# Mutating a nanobody against an rRNA adenine methyltransferase

The target is an rRNA adenine methyltransferase from Bacteroidota.

Target sequence: MEFNQDNKVVQLCAAGMELEGQGKLIEANNRFEEAWNFASTDFEKFTAAHYMARQQKSILDKLNWDNTALKHALKINDDSIKETLPSLYLNIGKCYEDLSDFENAKINYKAAFSFSTYLPDNGYGNMIKAGINRALDRIN

Starting nanobody, numbered sequentially along the chain: QVQLVESGGGLVQPGRSLRLSCAASGYISNIKEMAWYRQAPGKQRELVASIHILIGTYYADSVKGRFTISRDNGKNTVYLQMNSLKPEDTAVYYCNVRGTDYWGQGTQVTVSS

Folding the sequences together gives this model.
């Protein structure tokens, strides 16, 4: 899948990524915030929320943004999004585990597992499946 | 500990092609986005291309249609195929695993007559 590079949210996120590469982290975060404030479609909100989550130092703030990203990802009417859901749920489960909220960690790890059949049969898919299985073993 | 090793740079004439490789080694369990940056002398590092497993690929306007980023997920290796090279593509090219401070030493690309 290629970004729609005429999309302003995509352009703002790319500008933020460029600023990150220059070590200008405050300015990069400002671009990601601008992307979020501009975002209107579910794809745009999913994208901006993902980059906002990466910028957070607080586990709770990261979790809130990851949940926002998931909420919008689930509304995208594109079958390719299903292959991304295991990784999203795995990330959220890890945030809950790091916050010692083991019930919500387990819920999200089980959701990741339930979508694992959509993972591609390749190195990436196998890595994510292994991560899910390790997470379920830890929380069991 | 993560190490990134770029390779494939060199001196080429305008219009020619190069393929850069970036191999990530060490204990990396969560690579979702890798990117190529470049830095010409006296300029700031700029984003060239990125590949994100969830969101897709991105290309800077200056390289779109000429460069292609791809990834071998089995080896944690990212590639940058650079076609129709121009003198303005001259730079040190760096790869980075996004969300980390891990950068390689870079590989020099020089496009010159």
């Amino acid at each position: 899948m290629e970004f729609n590079q005429d999309n302003k949210v995509v352009q703002l996120c790319a500008a933020g990524m460029e600023l990150e590469g220059q070590g200008k982290l405050i300015e990069a975060n400002n671009r990601f915030e601008e992307a979020w404030n501009f975002a209107s479609t579910d794809f745009e909100k999913f994208t901006a929320a993902h980059y906002m989550a990466r910028q957070q130092k607080s586990i709770l703030d990261k979790l809130n943004w990851d949940n926002t990203a998931l909420k919008h990802a689930l509304k995208i009417n594109d079958d390719s999004i299903k292959e991304t859901l295991p990784s999203l749920y795995l990330n959220i489960g890890k945030c809950y585990e790091d916050l010692s909220d083991f019930e919500n960690a387990k819920i999200n790890y089980k959701a990741a597992f339930s979508f694992s059949t959509y993972l591609p049969d390749n190195g990436y898919g196998n890595m994510i499946k292994a991560g899910i299985n390790r997470a379920l073993d830890r929380i069991n | 500990q993560v190490q990134l090793v770029e390779s494939g740079g060199g001196l080429v004439q305008p219009g020619r092609s190069l393929r850069l490789s970036c191999a990530a080694s060490g204990y990396i369990s969560n690579i979702k986005e890798m990117a190529w940056y470049r830095q010409a002398p006296g300029k700031q590092r700029e984003l060239v291309a990125s590949i994100h497993i969830l969101i897709g690929t991105y290309y800077a306007d200056s390289v779109k249609g000429r460069f292609t980023i791809s990834r071998d997920n089995g080896k944690n290796t990212v590639y940058l195929q650079m076609n129709s090279l121009k003198p303005e593509d001259t730079a040190v090219y760096y790869c980075n695993v996004r969300g980390t401070d891990y950068w390689g030493q870079g590989t020099q690309v020089t496009v010159s007559s």

All structures and binding outcomes here are computed predictions, not laboratory measurements.

## Y58H and Y59Q

What happens when neighboring CDR2 tyrosines become histidine and glutamine?

Result: The pair is predicted to weaken binding, so the starting design remains the reference, the best so far. Binder Y58 lies against target F3, Q5 and A14, and the Y59 backbone hydrogen-bonds to target Q5. The candidate cannot be placed reliably, leaving its contacts unknown.

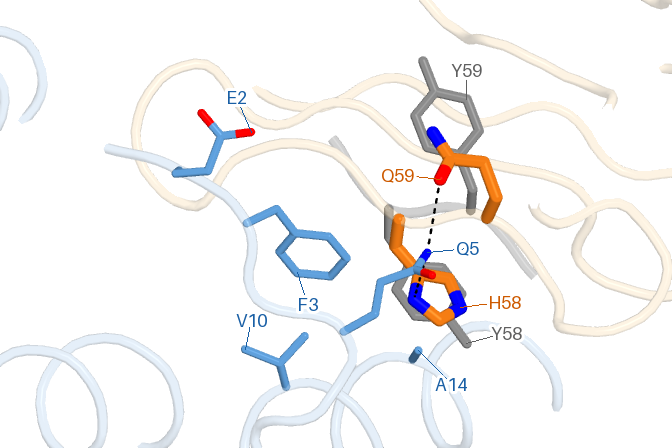
Y58H and Y59Q near target F3, Q5 and A14, with old side chains gray, new ones orange and target residues blue. The close-ups each come from a single predicted structure, whose polar contacts are dashed; the text goes by what most predictions agree on, which may be fewer bonds.

## K32N, I55Y and Y58H

How does Y58H fare alongside a CDR1 asparagine and a CDR2 tyrosine?

Result: This candidate is expected to be a much weaker binder and is dropped. In the reference, K32 hydrogen-bonds to target N91, and I55 nestles against target F3, T47 and Y51. Tyrosine might crowd that spot, but there is no dependable pose to confirm it.

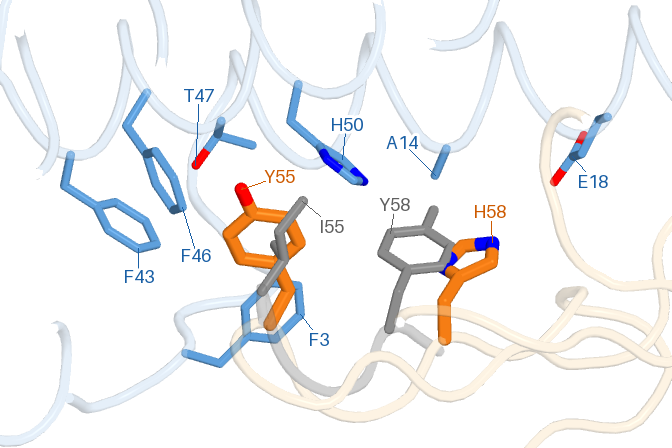
I55Y and Y58H near target F3, A14 and T47.

## I55T and R98Y

What does a smaller CDR2 side chain do alongside an aromatic one in CDR3?

Result: The combination is predicted to be neutral, and the reference stands. Binder T55 trades target Y51 for F43. Binder Y98 replaces a salt bridge to target E20 with a hydrogen bond and adds packing against target M17, Y51 and R54. Gains and losses may cancel.

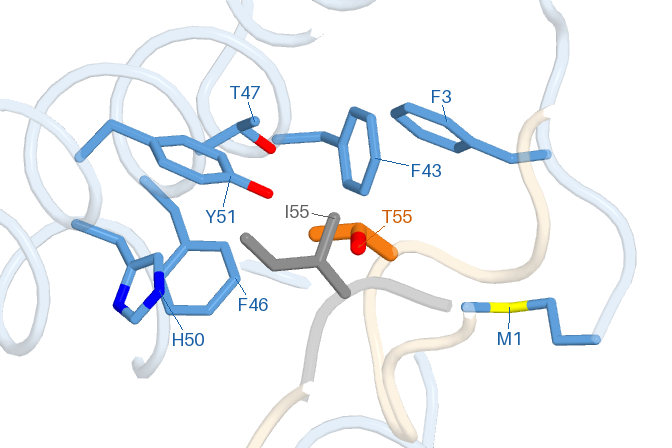
I55T near target F3, F43, T47 and Y51.

## I55L and T57M

Do leucine and methionine in CDR2 make a difference?

Result: Predicted binding is essentially unchanged, and neither is kept. Binder L55 adds contacts with target F43 and F46 and a backbone hydrogen bond to target F3, while binder M57 reaches target E2. More contacts need not improve a prediction.

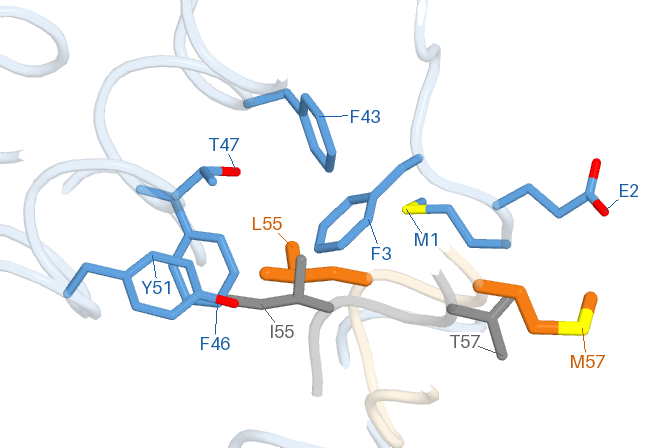
I55L and T57M near target E2, F3, F43 and F46.

## R98Q

What if the CDR3 arginine becomes an uncharged glutamine?

Result: R98Q is predicted to strengthen binding and enters the reference. The arginine pairs with target E20 but also sits near the positive target R54. Glutamine rests against target M17 instead, and binder E33 gains a salt bridge to R54. Relief of repulsion plausibly outweighs the lost pairing.

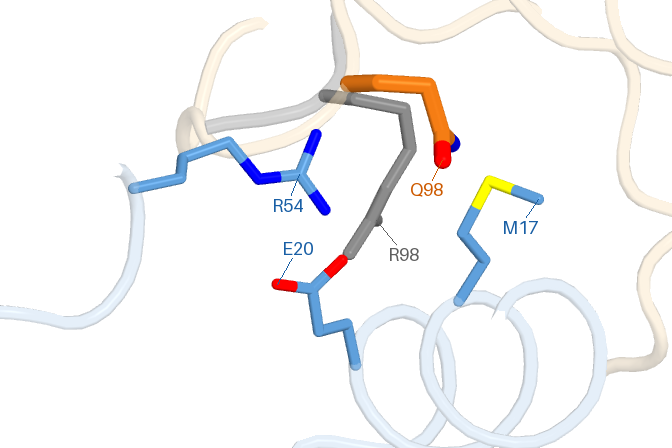
R98Q near target M17, E20 and R54.

## E33D

Does the length of this CDR1 acid matter?

Result: Shortening it is predicted to be neutral, so E33 stays. Aspartate preserves the salt bridge to target R54 and hydrogen-bonds to target H50 in place of Y51. Either acid seems able to supply the charge.

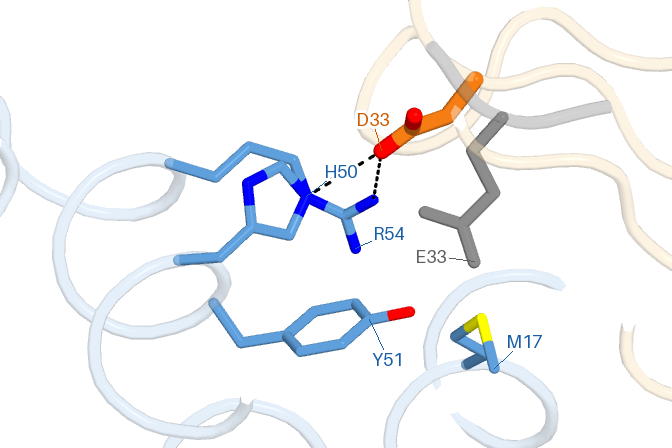
E33D near target H50, Y51 and R54.

## Y58F

What follows from removing this CDR2 tyrosine's hydroxyl?

Result: Binding is expected to stay about the same, and the reference is unchanged. Phenylalanine loses contact with target F3 but still covers target Q5 and A14, suggesting that the hydroxyl is dispensable.

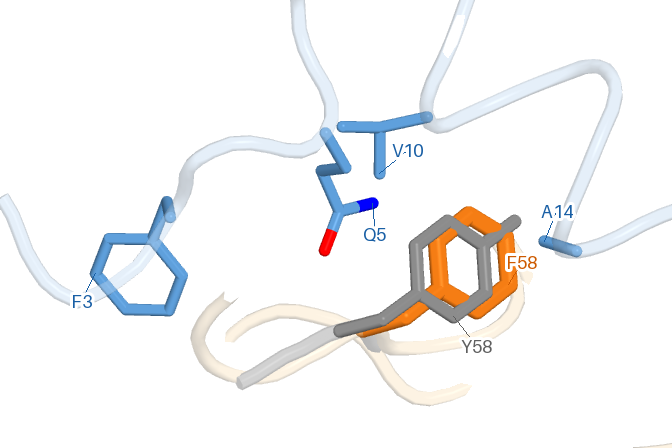
Y58F near target F3, Q5 and A14.

## I55W and Y58S

How does CDR2 respond when one side chain grows and another shrinks?

Result: The mutations are predicted to diminish binding sharply and are discarded. No reliable pose emerges. Tryptophan may be too bulky beside target T47 and Y51, and serine cannot replace a ring over target A14, but these effects cannot be separated.

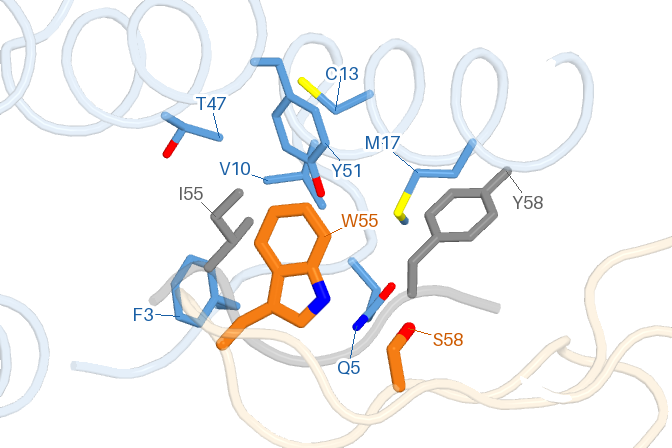
I55W and Y58S near target F3, Q5, T47 and Y51.

## S50R, Y58V and Y59S

What if CDR2 gains an arginine and exchanges its tyrosines for smaller residues?

Result: A much weaker binder is expected, so the reference holds. Binder S50 only grazes target M17, where a long, charged arginine may fit poorly, and the rings against target Q5 disappear. With the candidate's placement uncertain, either explanation is tentative.

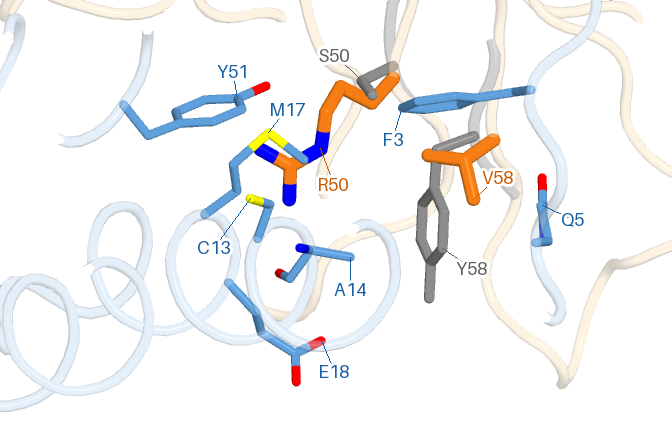
Y58V and S50R, laid onto the earlier design's pose, near target Q5, A14 and M17.

## E33R, T57I and Q98E

What comes of reversing a CDR1 charge while adding a CDR2 isoleucine and a CDR3 acid?

Result: The set is predicted to be deleterious and is not kept. Binder E98 forms a salt bridge with target R54, but binder R33 gives up its own and brings positive charge close by. Binder I57 stays peripheral. Repulsion from R54 is a plausible cause.

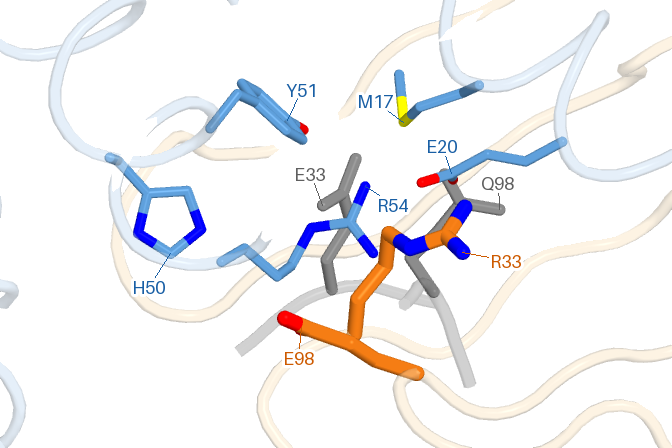
E33R and Q98E near target M17, Y51 and R54.

## L54H and G56M

How do histidine and methionine fare in the middle of CDR2?

Result: Together they are predicted to boost binding, making this the reference. Binder H54 keeps contact with target T84 but loses F46. Binder M56 leans on target M1, which glycine hardly reaches. The added nonpolar surface may help, although neither mutation is tested alone.

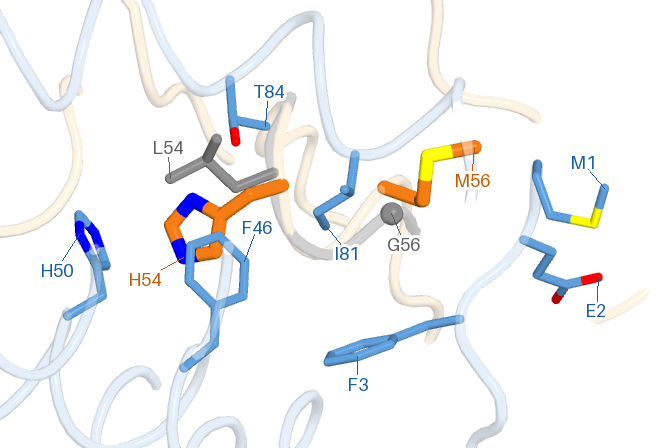
L54H and G56M near target M1, F3, F46 and T84.

## S29N, S50D and Y59F

What happens with asparagine in CDR1 plus aspartate and phenylalanine in CDR2?

Result: These mutations are predicted to weaken binding greatly and are left behind. Binder N29 remains marginal, and F59 keeps the backbone hydrogen bond to target Q5. Binder D50 presses a charge against nonpolar target M17, which may be costly. The pose also shifts, breaking the hydrogen bond between binder Q44 and target K24.

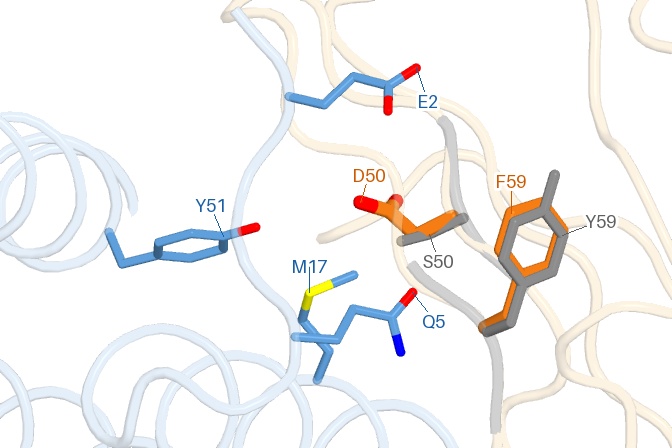
Y59F and S50D near target Q5, M17 and Y51.

## N30S and E33D

How does the shorter CDR1 acid behave with a nearby serine?

Result: The candidate is expected to be a stronger binder and becomes the reference. Binder S30 has no lasting target contact, and D33 holds target H50 and R54 just as E33 does. Elsewhere, binder I31 gains target M127 and I128, and the binder I53 backbone hydrogen-bonds to target Y124. Since E33D alone is predicted to be neutral in an earlier background, the benefit may be indirect or depend on context.

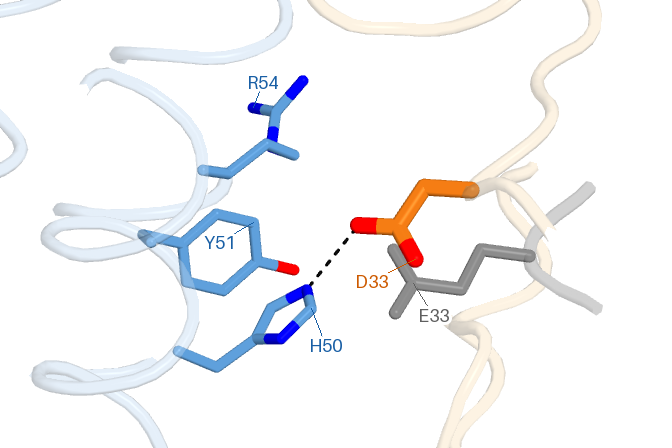
E33D near target H50, Y51 and R54.

## H54L and Q98D

What if leucine returns to CDR2 while CDR3 gains an aspartate?

Result: The pair is predicted to be neutral and is not adopted. In a shifted pose, binder L54 lacks histidine's hydrogen bond to target S87 and touches target E83, T84 and Y124. Binder D98 leaves target M17 and only brushes R54. New contacts, including binder K32 against target H50, may compensate.

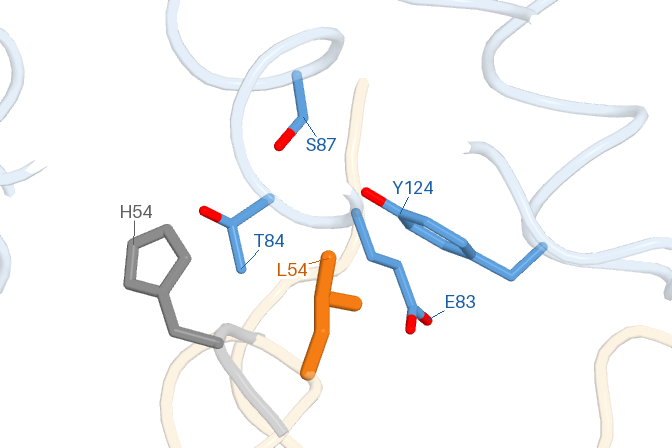
H54L, with the old binder laid onto the new pose, near target E83, T84, S87 and Y124.

## D33P, Y58R and G99K

What do a CDR1 proline and positive charges in CDR2 and CDR3 bring?

Result: They are predicted to be strongly deleterious, and the reference stays. Proline cannot form the salt bridge to target R54, arginine replaces a ring lying on target V10, A14 and M17, and lysine adds charge near R54. Any could contribute, but the modelled complex is too uncertain to tell.

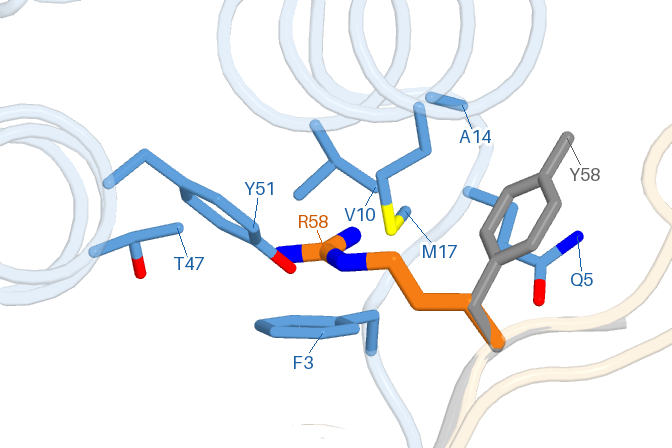
Y58R, laid onto the earlier design's pose, near target V10, A14 and M17.

## H54L and M56D

How does H54L fare when the accompanying aspartate is in CDR2?

Result: This pairing is predicted to diminish binding greatly and is dropped. Binder L54 still packs but loses the hydrogen bond to target S87. Binder D56 keeps target F3 but loses M1 and F43, and backbone hydrogen bonds from binder I55 and T57 to target M1 vanish. Because H54L is tolerated alongside Q98D, charge in this nonpolar patch is the likelier cause.

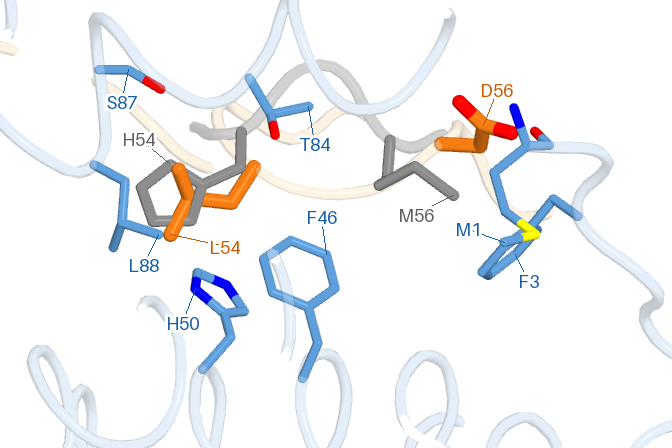
H54L and M56D near target M1, F3, F46 and S87.

## D33Y and G99E

What if tyrosine replaces the CDR1 acid and CDR3 gains a glutamate?

Result: The candidate is expected to be a far weaker binder and is set aside. Binder Y33 hydrogen-bonds to target R54 without balancing its charge, and binder E99 finds no steady partner. Losing that salt bridge may matter, even though binder K32 gains one with target D66.

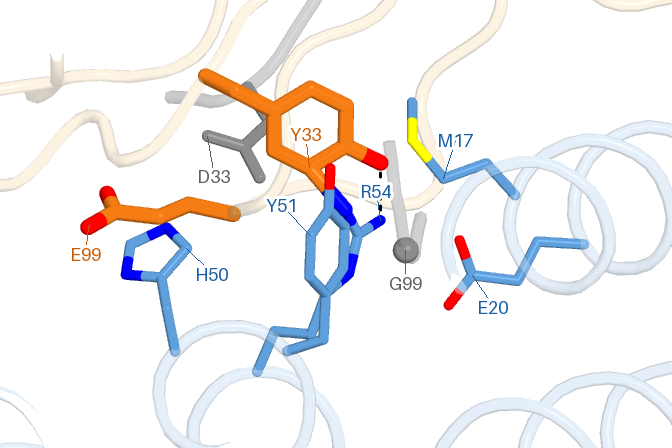
D33Y and G99E near target M17, H50 and R54.

## K32P, I55F and Y58F

What is the effect of a CDR1 proline with two CDR2 phenylalanines?

Result: The trio is predicted to be beneficial and joins the reference. Binder P32, like the lysine it replaces, has no stable target contact. Binder F55 trades target E83 for P120 while keeping Y124, surfaces that suit a ring. Binder F58 retains target Q5, A14 and M17, and binder H54 gains target F46. Better packing or a stiffer CDR1 could contribute, but no single mutation can be credited.

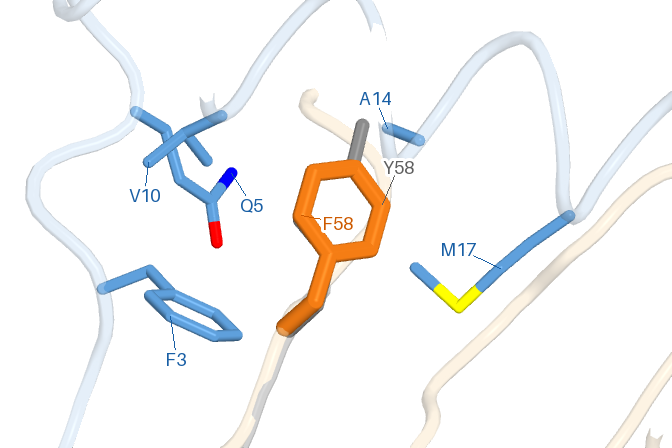
Y58F near target Q5, A14 and M17.

## The final design

This last reference is the best overall and is predicted to bind far more strongly than the start, with a confidently modelled interface. It carries N30S, K32P, E33D, L54H, I55F, G56M, Y58F and R98Q.

Final sequence: QVQLVESGGGLVQPGRSLRLSCAASGYISSIPDMAWYRQAPGKQRELVASIHIHFMTFYADSVKGRFTISRDNGKNTVYLQMNSLKPEDTAVYYCNVQGTDYWGQGTQVTVSS

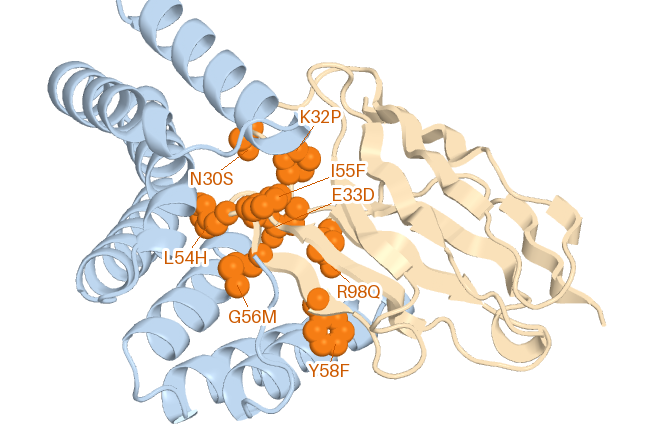
The final complex, with the target pale blue, the binder pale orange and side chains that differ from the start as orange spheres.

## What the predictions favor

CDR2 carries much of the interface. The predictions favor an aromatic ring at binder 58 over target Q5, A14 and M17, and methionine at binder 56 against target M1, F3 and F43. Binder H54 suits target S87, though leucine can be tolerated, and binder F55 fits target P120 and Y124. The loop's backbone bonds to the start of the target chain, while unmutated framework residues Y37, Q44, R45, L47 and W103 hold the target helix around M17 to Q22.

Near target R54, the predictions favor an acid at binder 33 and glutamine over arginine at binder 98. They disfavor candidates that remove that acid, put charge at binder 50 or 56, or replace binder 58 with histidine, serine, valine or arginine, although each of these cautions rests on mutations made in combination.